The target is 12990_t:CDS:1, a protein from the fungus Ambispora gerdemannii, or possibly one domain of it.

Target sequence: MPEQSVTPSNSVYDAQHEEIDIFLESIKNKPILEQKQKLGDRLFPKVKATVKSLGMKAQASKVTIILLDTDDLRELAHSMNDPDRFKVKVEAAVAKIATGSIAAK

Starting binder, an 86-residue minibinder: GLLSEERRRNREELRYTRKRIEKAIEEGLEDIMSLVILATYFAKKLTRDRRIIRRFRRELERAAEEGKVEELREVLRELIAMFPDQ

This is the structural model for those sequences.
């Protein structure tokens, strides 16, 4: 029995991509605030898990807010099913907190 | 003028956000990021005082990290009370 690969098969990858597209379609006509709320609620547990797995001390809610501050919510939503890309996004957001962007805003 | 149109849109957006907050409190919304986002966006629309915004943000972050949903709802109540709908 083959082990599940790190890279999903085309049919699994297509199904994950379609799930995100269905989610995005369900919120596309809502005000941007509501879109961010729905996406934020999906992101938050993944951000918490990623921060914990990386041994970081960042607050997951603050990281999630920084991620949501983007002009491409679609790309952000799809990143949830791409662990390497999501990790990079979380690391970048934590770096913004650590470099004192906290004081800038 | 254009400035008066911009002010009207801002007031309309505030009224919408306020209604969303009131509904969240009344219905007992438990979704942490939904509460945090409502509070954050409302505070930024109400004031440009960075000290007030920073205080609310710290309260929100602490409550969210600890999963204390009722404390998040209390921050929302404080925001509505501080800036009554006129």
């Amino acid at each position: 029995m083959p082990e599940q690969s790190v890279t999903p098969s085309n049919s699994v990858y297509d199904a994950q991509h379609e799930e995100i597209d269905i989610f995005l379609e369900s919120i596309k006509n809502k005000p941007i605030l509501e879109q961010k709320q729905k996406l934020g609620d999906r992101l938050f547990p993944k951000v918490k898990a990623t921060v914990k797995s990386l041994g970081m001390k960042a607050q997951a809610s603050k990281v999630t807010i920084i991620l949501l501050d983007t002009d491409d919510l679609r790309e952000l939503a799809h990143s949830m099913n791409d662990p390497d890309r999501f990790k990079v996004k979380v690391e970048a957001a934590v770096a913004k907190i650590a470099t004192g962007s906290i004081a800038a805003k | 003028g254009l400035l008066s149109e911009e002010r009207r849109r801002n007031r309309e957006e505030l009224r919408y956000t306020r209604k969303r907050i009131e509904k969240a409190i009344e219905e007992g919304l438990e979704d942490i990021m939904s509460l945090v986002i409502l509070a954050t966006y409302f505070a930024k629309k109400l004031t440009r005082d960075r000290r007030i915004i920073r205080r609310f943000r710290r309260e929100l972050e602490r409550a969210a990290e600890e999963g204390k949903v009722e404390e998040l709802r209390e921050v929302l109540r404080e925001l509505i009370a501080m800036f009554p709908d006129q």

The site is mostly helical. One stretch of the target supplies L33, E34, K36, Q37, G40, D41 and F44, and another runs from the loop residue Q59 through A60, S61, K62, T64 and I65 to L68. The binder began with its second helix against this surface, flanked by the first and third. Nothing was tested at the bench: all structures and effects on binding are a model's predictions.

## Candidate 1: I32F+I37M+E61Y

Together, I32F+I37M+E61Y were predicted to impair binding severely. On the binder's second helix, I32 had rested against the target's F44 and I37 against Q37, while E61 on the third helix met Q59 and K62. The variant had no reliable docked position. Three larger side chains may have crowded the interface, but none can be blamed individually.

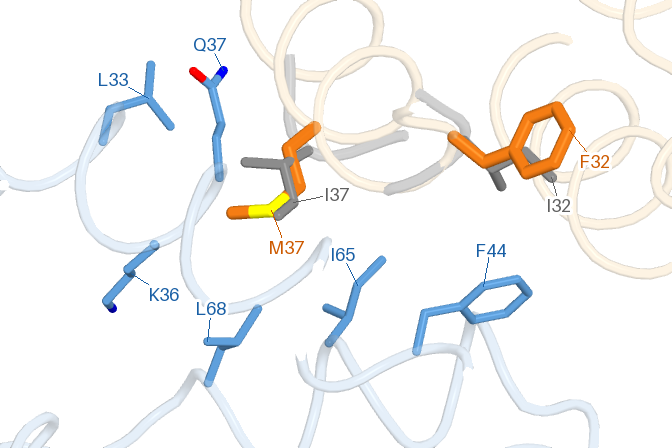
I37M and I32F near the target's K36, Q37, F44 and L68, with old side chains gray, new ones orange and target residues blue. In every panel, a dashed line is a polar contact in that particular model; only those that persist from model to model count as bonds in the text.

## Candidate 2: S34D+E61L+A64L

S34D+E61L+A64L brought a steep drop in predicted binding. The binder's second-helix S34 had hydrogen-bonded to the target's Q37 and D41, so aspartate there would put one negative charge beside another. On the third helix, leucines replaced E61, by the target's K62, and A64, which grazed F44 and S61. Charge repulsion is one possible reason the model could not settle on a complex.

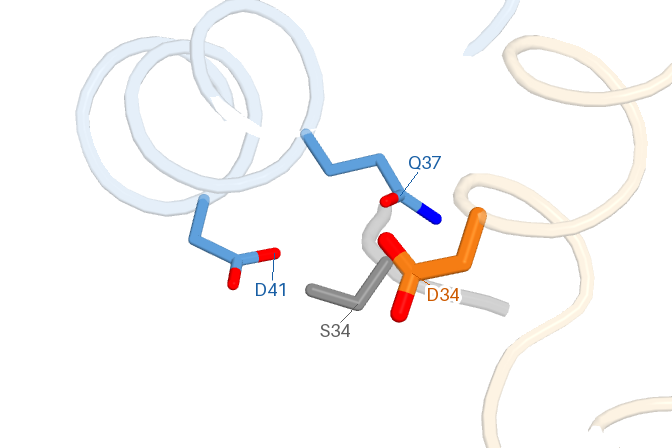
S34D with the target's Q37 and D41.

## Candidate 3: L38F

On its own, L38F was predicted to impair binding sharply. The binder's L38, on the second helix, had leaned on the target's Q37. Phenylalanine left the docking uncertain, perhaps because a rigid ring could not fit where the leucine had.

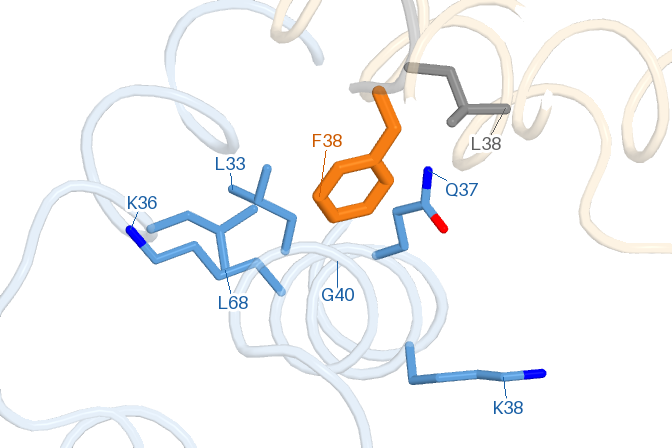
L38F among the target's L33, K36 and Q37.

## Candidate 4: L38K

Predicted binding also fell heavily with L38K. Lysine traded the binder's greasy contact with the target's Q37 for a flexible, charged chain, and no dependable complex emerged. Taken with the phenylalanine result, this suggests that the position needs both leucine's shape and its nonpolar character.

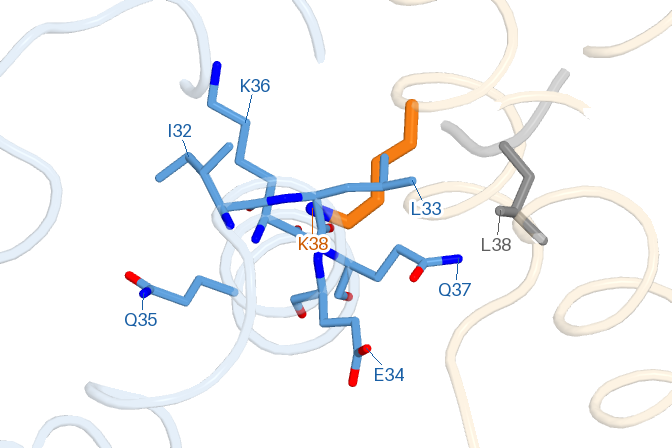
L38K laid onto the earlier design's pose, near the target's L33, K36 and Q37.

## Candidate 5: E61F

E61F was predicted to improve binding, and it became the working design. The glutamate on the binder's third helix had lain against the target's Q59 and K62, whereas phenylalanine lay against S61 and K62. A ring can cover the hydrocarbon part of a lysine without the cost of burying a charge, which may explain the gain. The earlier tyrosine and leucine came with other edits, so they offer no clean comparison.

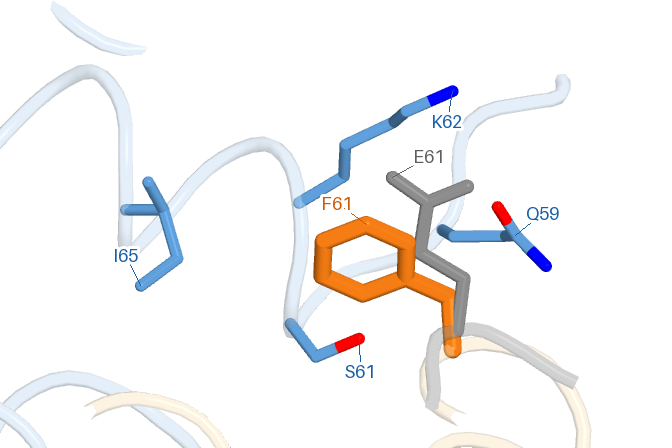
E61F with the target's Q59, S61, K62 and I65.

## Candidate 6: R58Q

The model predicted that R58Q would greatly impair binding. Neither arginine nor glutamine at this third-helix position kept steady contact with the target. Elsewhere, the binder's Y16 gained a hydrogen bond to the target's E34, and F61 reached I65. The contacts do not explain the loss.

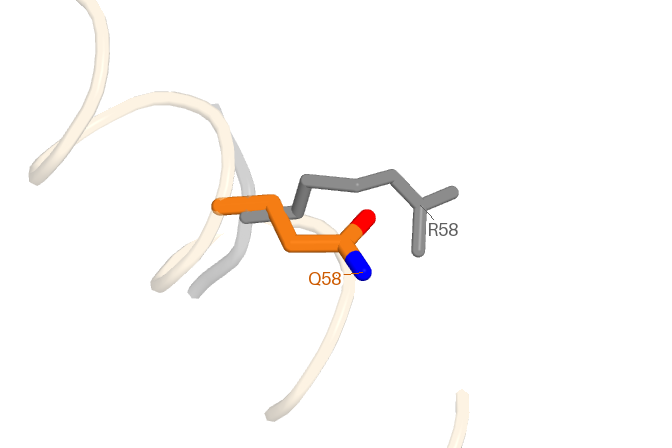
R58Q, with no target residue close enough to be drawn.

## Candidate 7: A64M

With A64M, predicted binding was far poorer than the working design's. The alanine on the binder's third helix had only brushed the target's F44 and S61, and methionine gave no trustworthy placement. That light contact may have marked a tight gap with no room for a longer side chain.

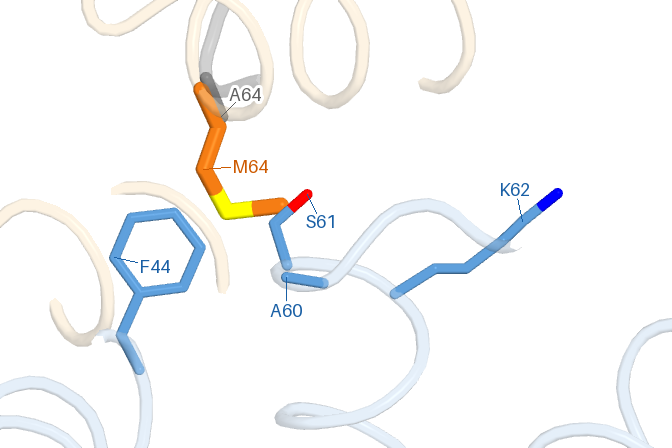
A64M laid onto the earlier design's pose, beside the target's F44, A60 and S61.

## Candidate 8: I32T

I32T was predicted to impair binding substantially. Isoleucine, early in the binder's second helix, had packed against the target's F44, but the smaller, more polar threonine made no lasting contact. The binder's neighboring D31 and M33 also lost their contacts with the target's D41. New contacts from binder I37 to target G40 and binder F61 to target I65 did not compensate, suggesting that I32 helped anchor this end of the helix.

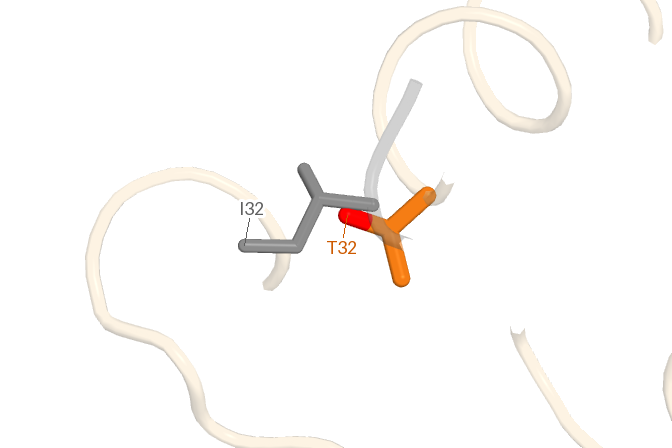
I32T, with the old binder laid onto the new pose and no target residue close enough to be drawn.

## Candidate 9: I37V+T40V+Y41S

A large predicted loss of binding followed I37V+T40V+Y41S, all on the binder's second helix. In the working design, I37 touched the target's K36, Q37 and L68, T40 touched I65, and Y41 covered L33 and K36 while hydrogen-bonding to K36. The variant could not be placed with confidence. Serine lacks tyrosine's ring and reach, making Y41S a plausible but unproven cause.

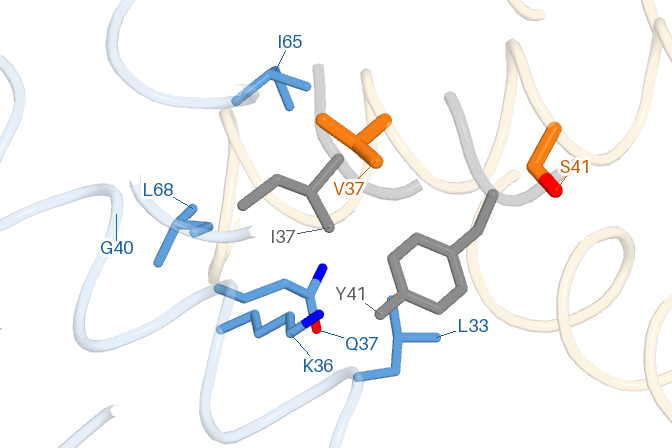
I37V and Y41S laid onto the earlier design's pose, near the target's L33, K36, Q37 and L68.

## Candidate 10: D31I+I37E+F61W

D31I+I37E+F61W was expected to impair binding badly. The binder's loop residue D31 had sat close to the target's like-charged D41, so isoleucine removed a possible repulsion. But glutamate put a charge where I37 had packed against the target's K36, Q37 and L68, and tryptophan enlarged the ring beside S61 and K62. No convincing complex formed, and the three effects cannot be separated.

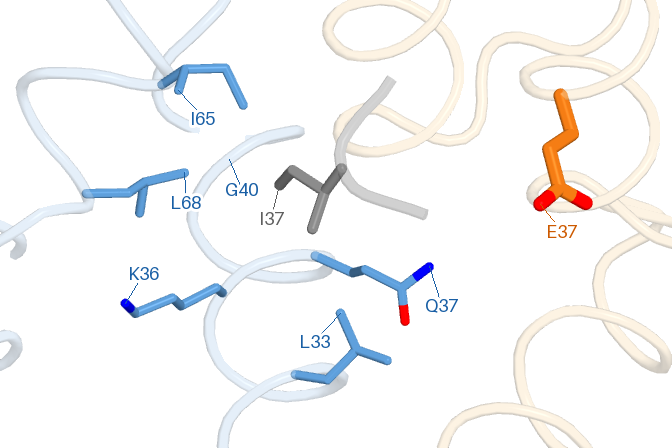
I37E laid onto the earlier design's pose, near the target's K36, Q37 and L68.

## Candidate 11: R20K+M33P+S34N

The prediction for R20K+M33P+S34N was much weaker binding. The binder's first-helix R20 had formed a salt bridge with the target's E34 and a hydrogen bond to Q37. On the second helix, M33 had nestled among the target's G40, D41, F44, S61, T64 and I65, and S34 had bonded to Q37 and D41. Proline cannot donate a backbone hydrogen bond, and the other two edits changed the reach of polar groups. Any of these could explain the unresolved docking.

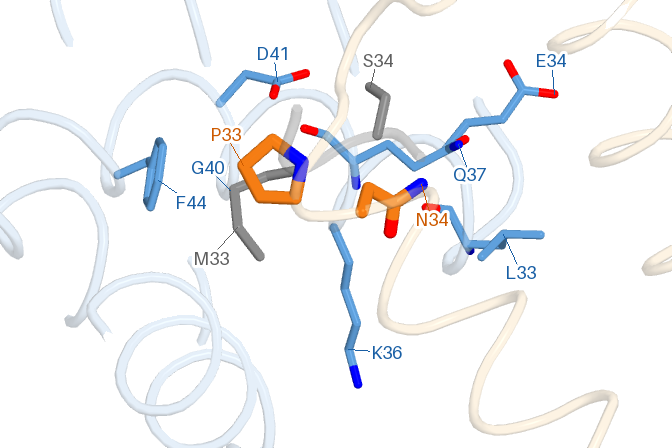
M33P and S34N laid onto the earlier design's pose, by the target's Q37, G40, D41 and F44.

## Candidate 12: Y41E+A64K+E65R

Combining Y41E+A64K+E65R was predicted to impair binding drastically. The binder gave up its tyrosine ring over the target's L33 and K36 and took a long lysine beside F44 and S61. It also reversed the charge of third-helix E65, which had touched the target's Q59 and hydrogen-bonded to the A60 backbone. The complex became uncertain, with no single edit clearly responsible.

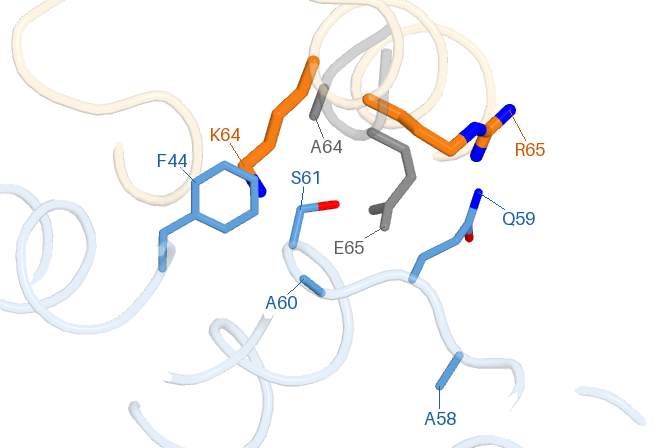
E65R and A64K laid onto the earlier design's pose, near the target's F44, Q59, A60 and S61.

## Candidate 13: A64R

A64R alone caused a major decline in predicted binding. Swapping the binder's small alanine near the target's F44 and S61 for arginine left no credible docking. Neutral methionine had also fared poorly here, so size is a likelier explanation than charge.

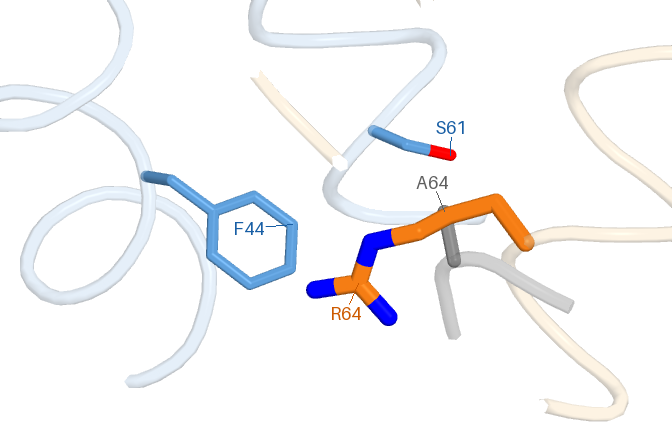
A64R beside the target's F44 and S61.

## Candidate 14: M33R

M33R, too, was predicted to impair binding by a wide margin. The binder's methionine had bridged both stretches of the site, from the target's G40 and F44 across to T64 and I65. Arginine yielded no well-defined complex despite the nearby acidic D41, probably because its bulky, charged tip suited this largely uncharged hollow poorly.

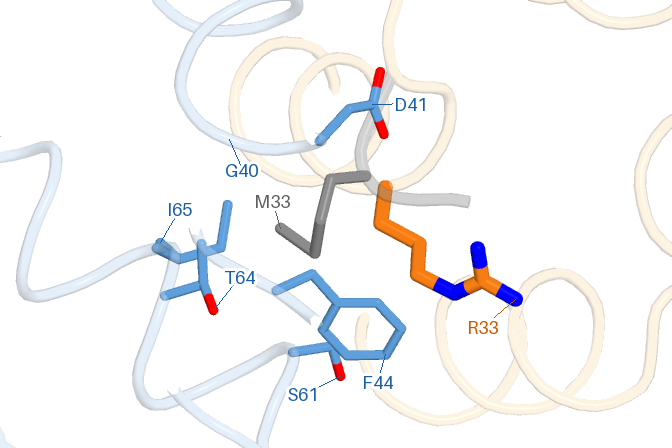
M33R laid onto the earlier design's pose, among the target's G40, D41, F44, T64 and I65.

## Candidate 15: E13Y+I37V+E65D

E13Y+I37V+E65D was predicted to improve binding, and all three edits joined E61F in the working design. On the binder's first helix, Y13 just reached the target's L33, where glutamate had made no steady contact. V37 kept the target's K36 and Q37 but let go of L68. D65 retained the old contacts with Q59 and the A60 backbone, adding packing on A60 and hydrogen bonds to S61, including its backbone.

The binder's L38 also gained the target's L33, while F61 gained I65 and a backbone hydrogen bond to S61. The shorter aspartate may have let the third helix sit closer, though the credit belongs to the set.

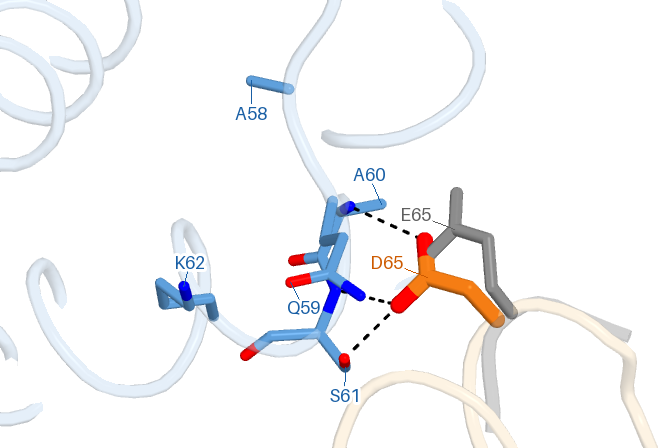
E65D with the target's Q59, A60 and S61.

## Candidate 16: K44I

K44I was predicted to impair binding and was not kept. The lysine on the binder's second helix had made glancing contact with the target's D69, and isoleucine made none that lasted. Losing a loose attraction between opposite charges could account for the decline.

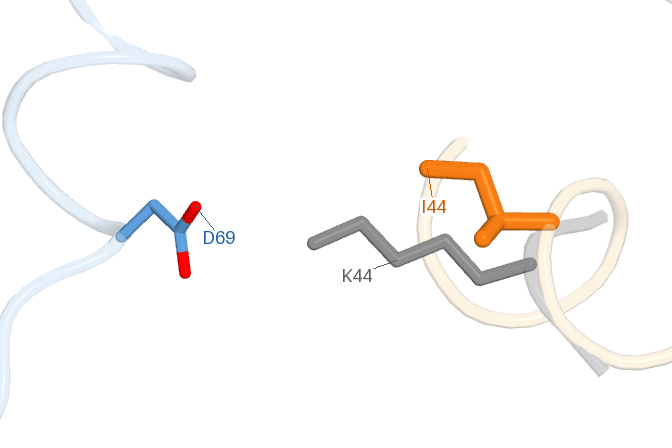
K44I near the target's D69.

## What this target wants

The best design was candidate 15, carrying E13Y+I37V+E61F+E65D. It had a confidently modelled interface and far better predicted binding than the start.

Final sequence: GLLSEERRRNREYLRYTRKRIEKAIEEGLEDIMSLVVLATYFAKKLTRDRRIIRRFRRELFRAADEGKVEELREVLRELIAMFPDQ

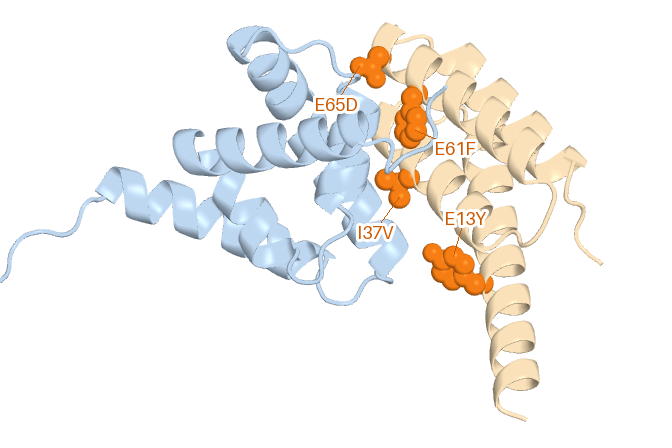
The final complex, with the target pale blue, the binder pale orange and side chains that differ from the start as orange spheres.

The predictions favor a largely nonpolar second helix on the binder: I32 against the target's F44, M33 in the hollow between G40 and I65, and L38 against L33 and Q37. The binder's V36 and T40 add packing on the target's I65, V37 meets K36 and Q37, and Y41 covers L33 and K36. Polar contacts run from binder Y16 and R20 to target E34, and from binder S34 to target Q37 and D41, though these were never tested singly.

On the binder's third helix, the predictions favor phenylalanine at 61 against the target's S61, K62 and I65, a small residue at 64 and, as part of a combined edit, aspartate at 65 bonding to A60 and S61. They argue against a small polar residue at binder position 32, a positive charge at 33 or 38, a ring at 38 and bulk at 64. They also favor keeping the binder's K44 and R58, although neither made firm contact with the target.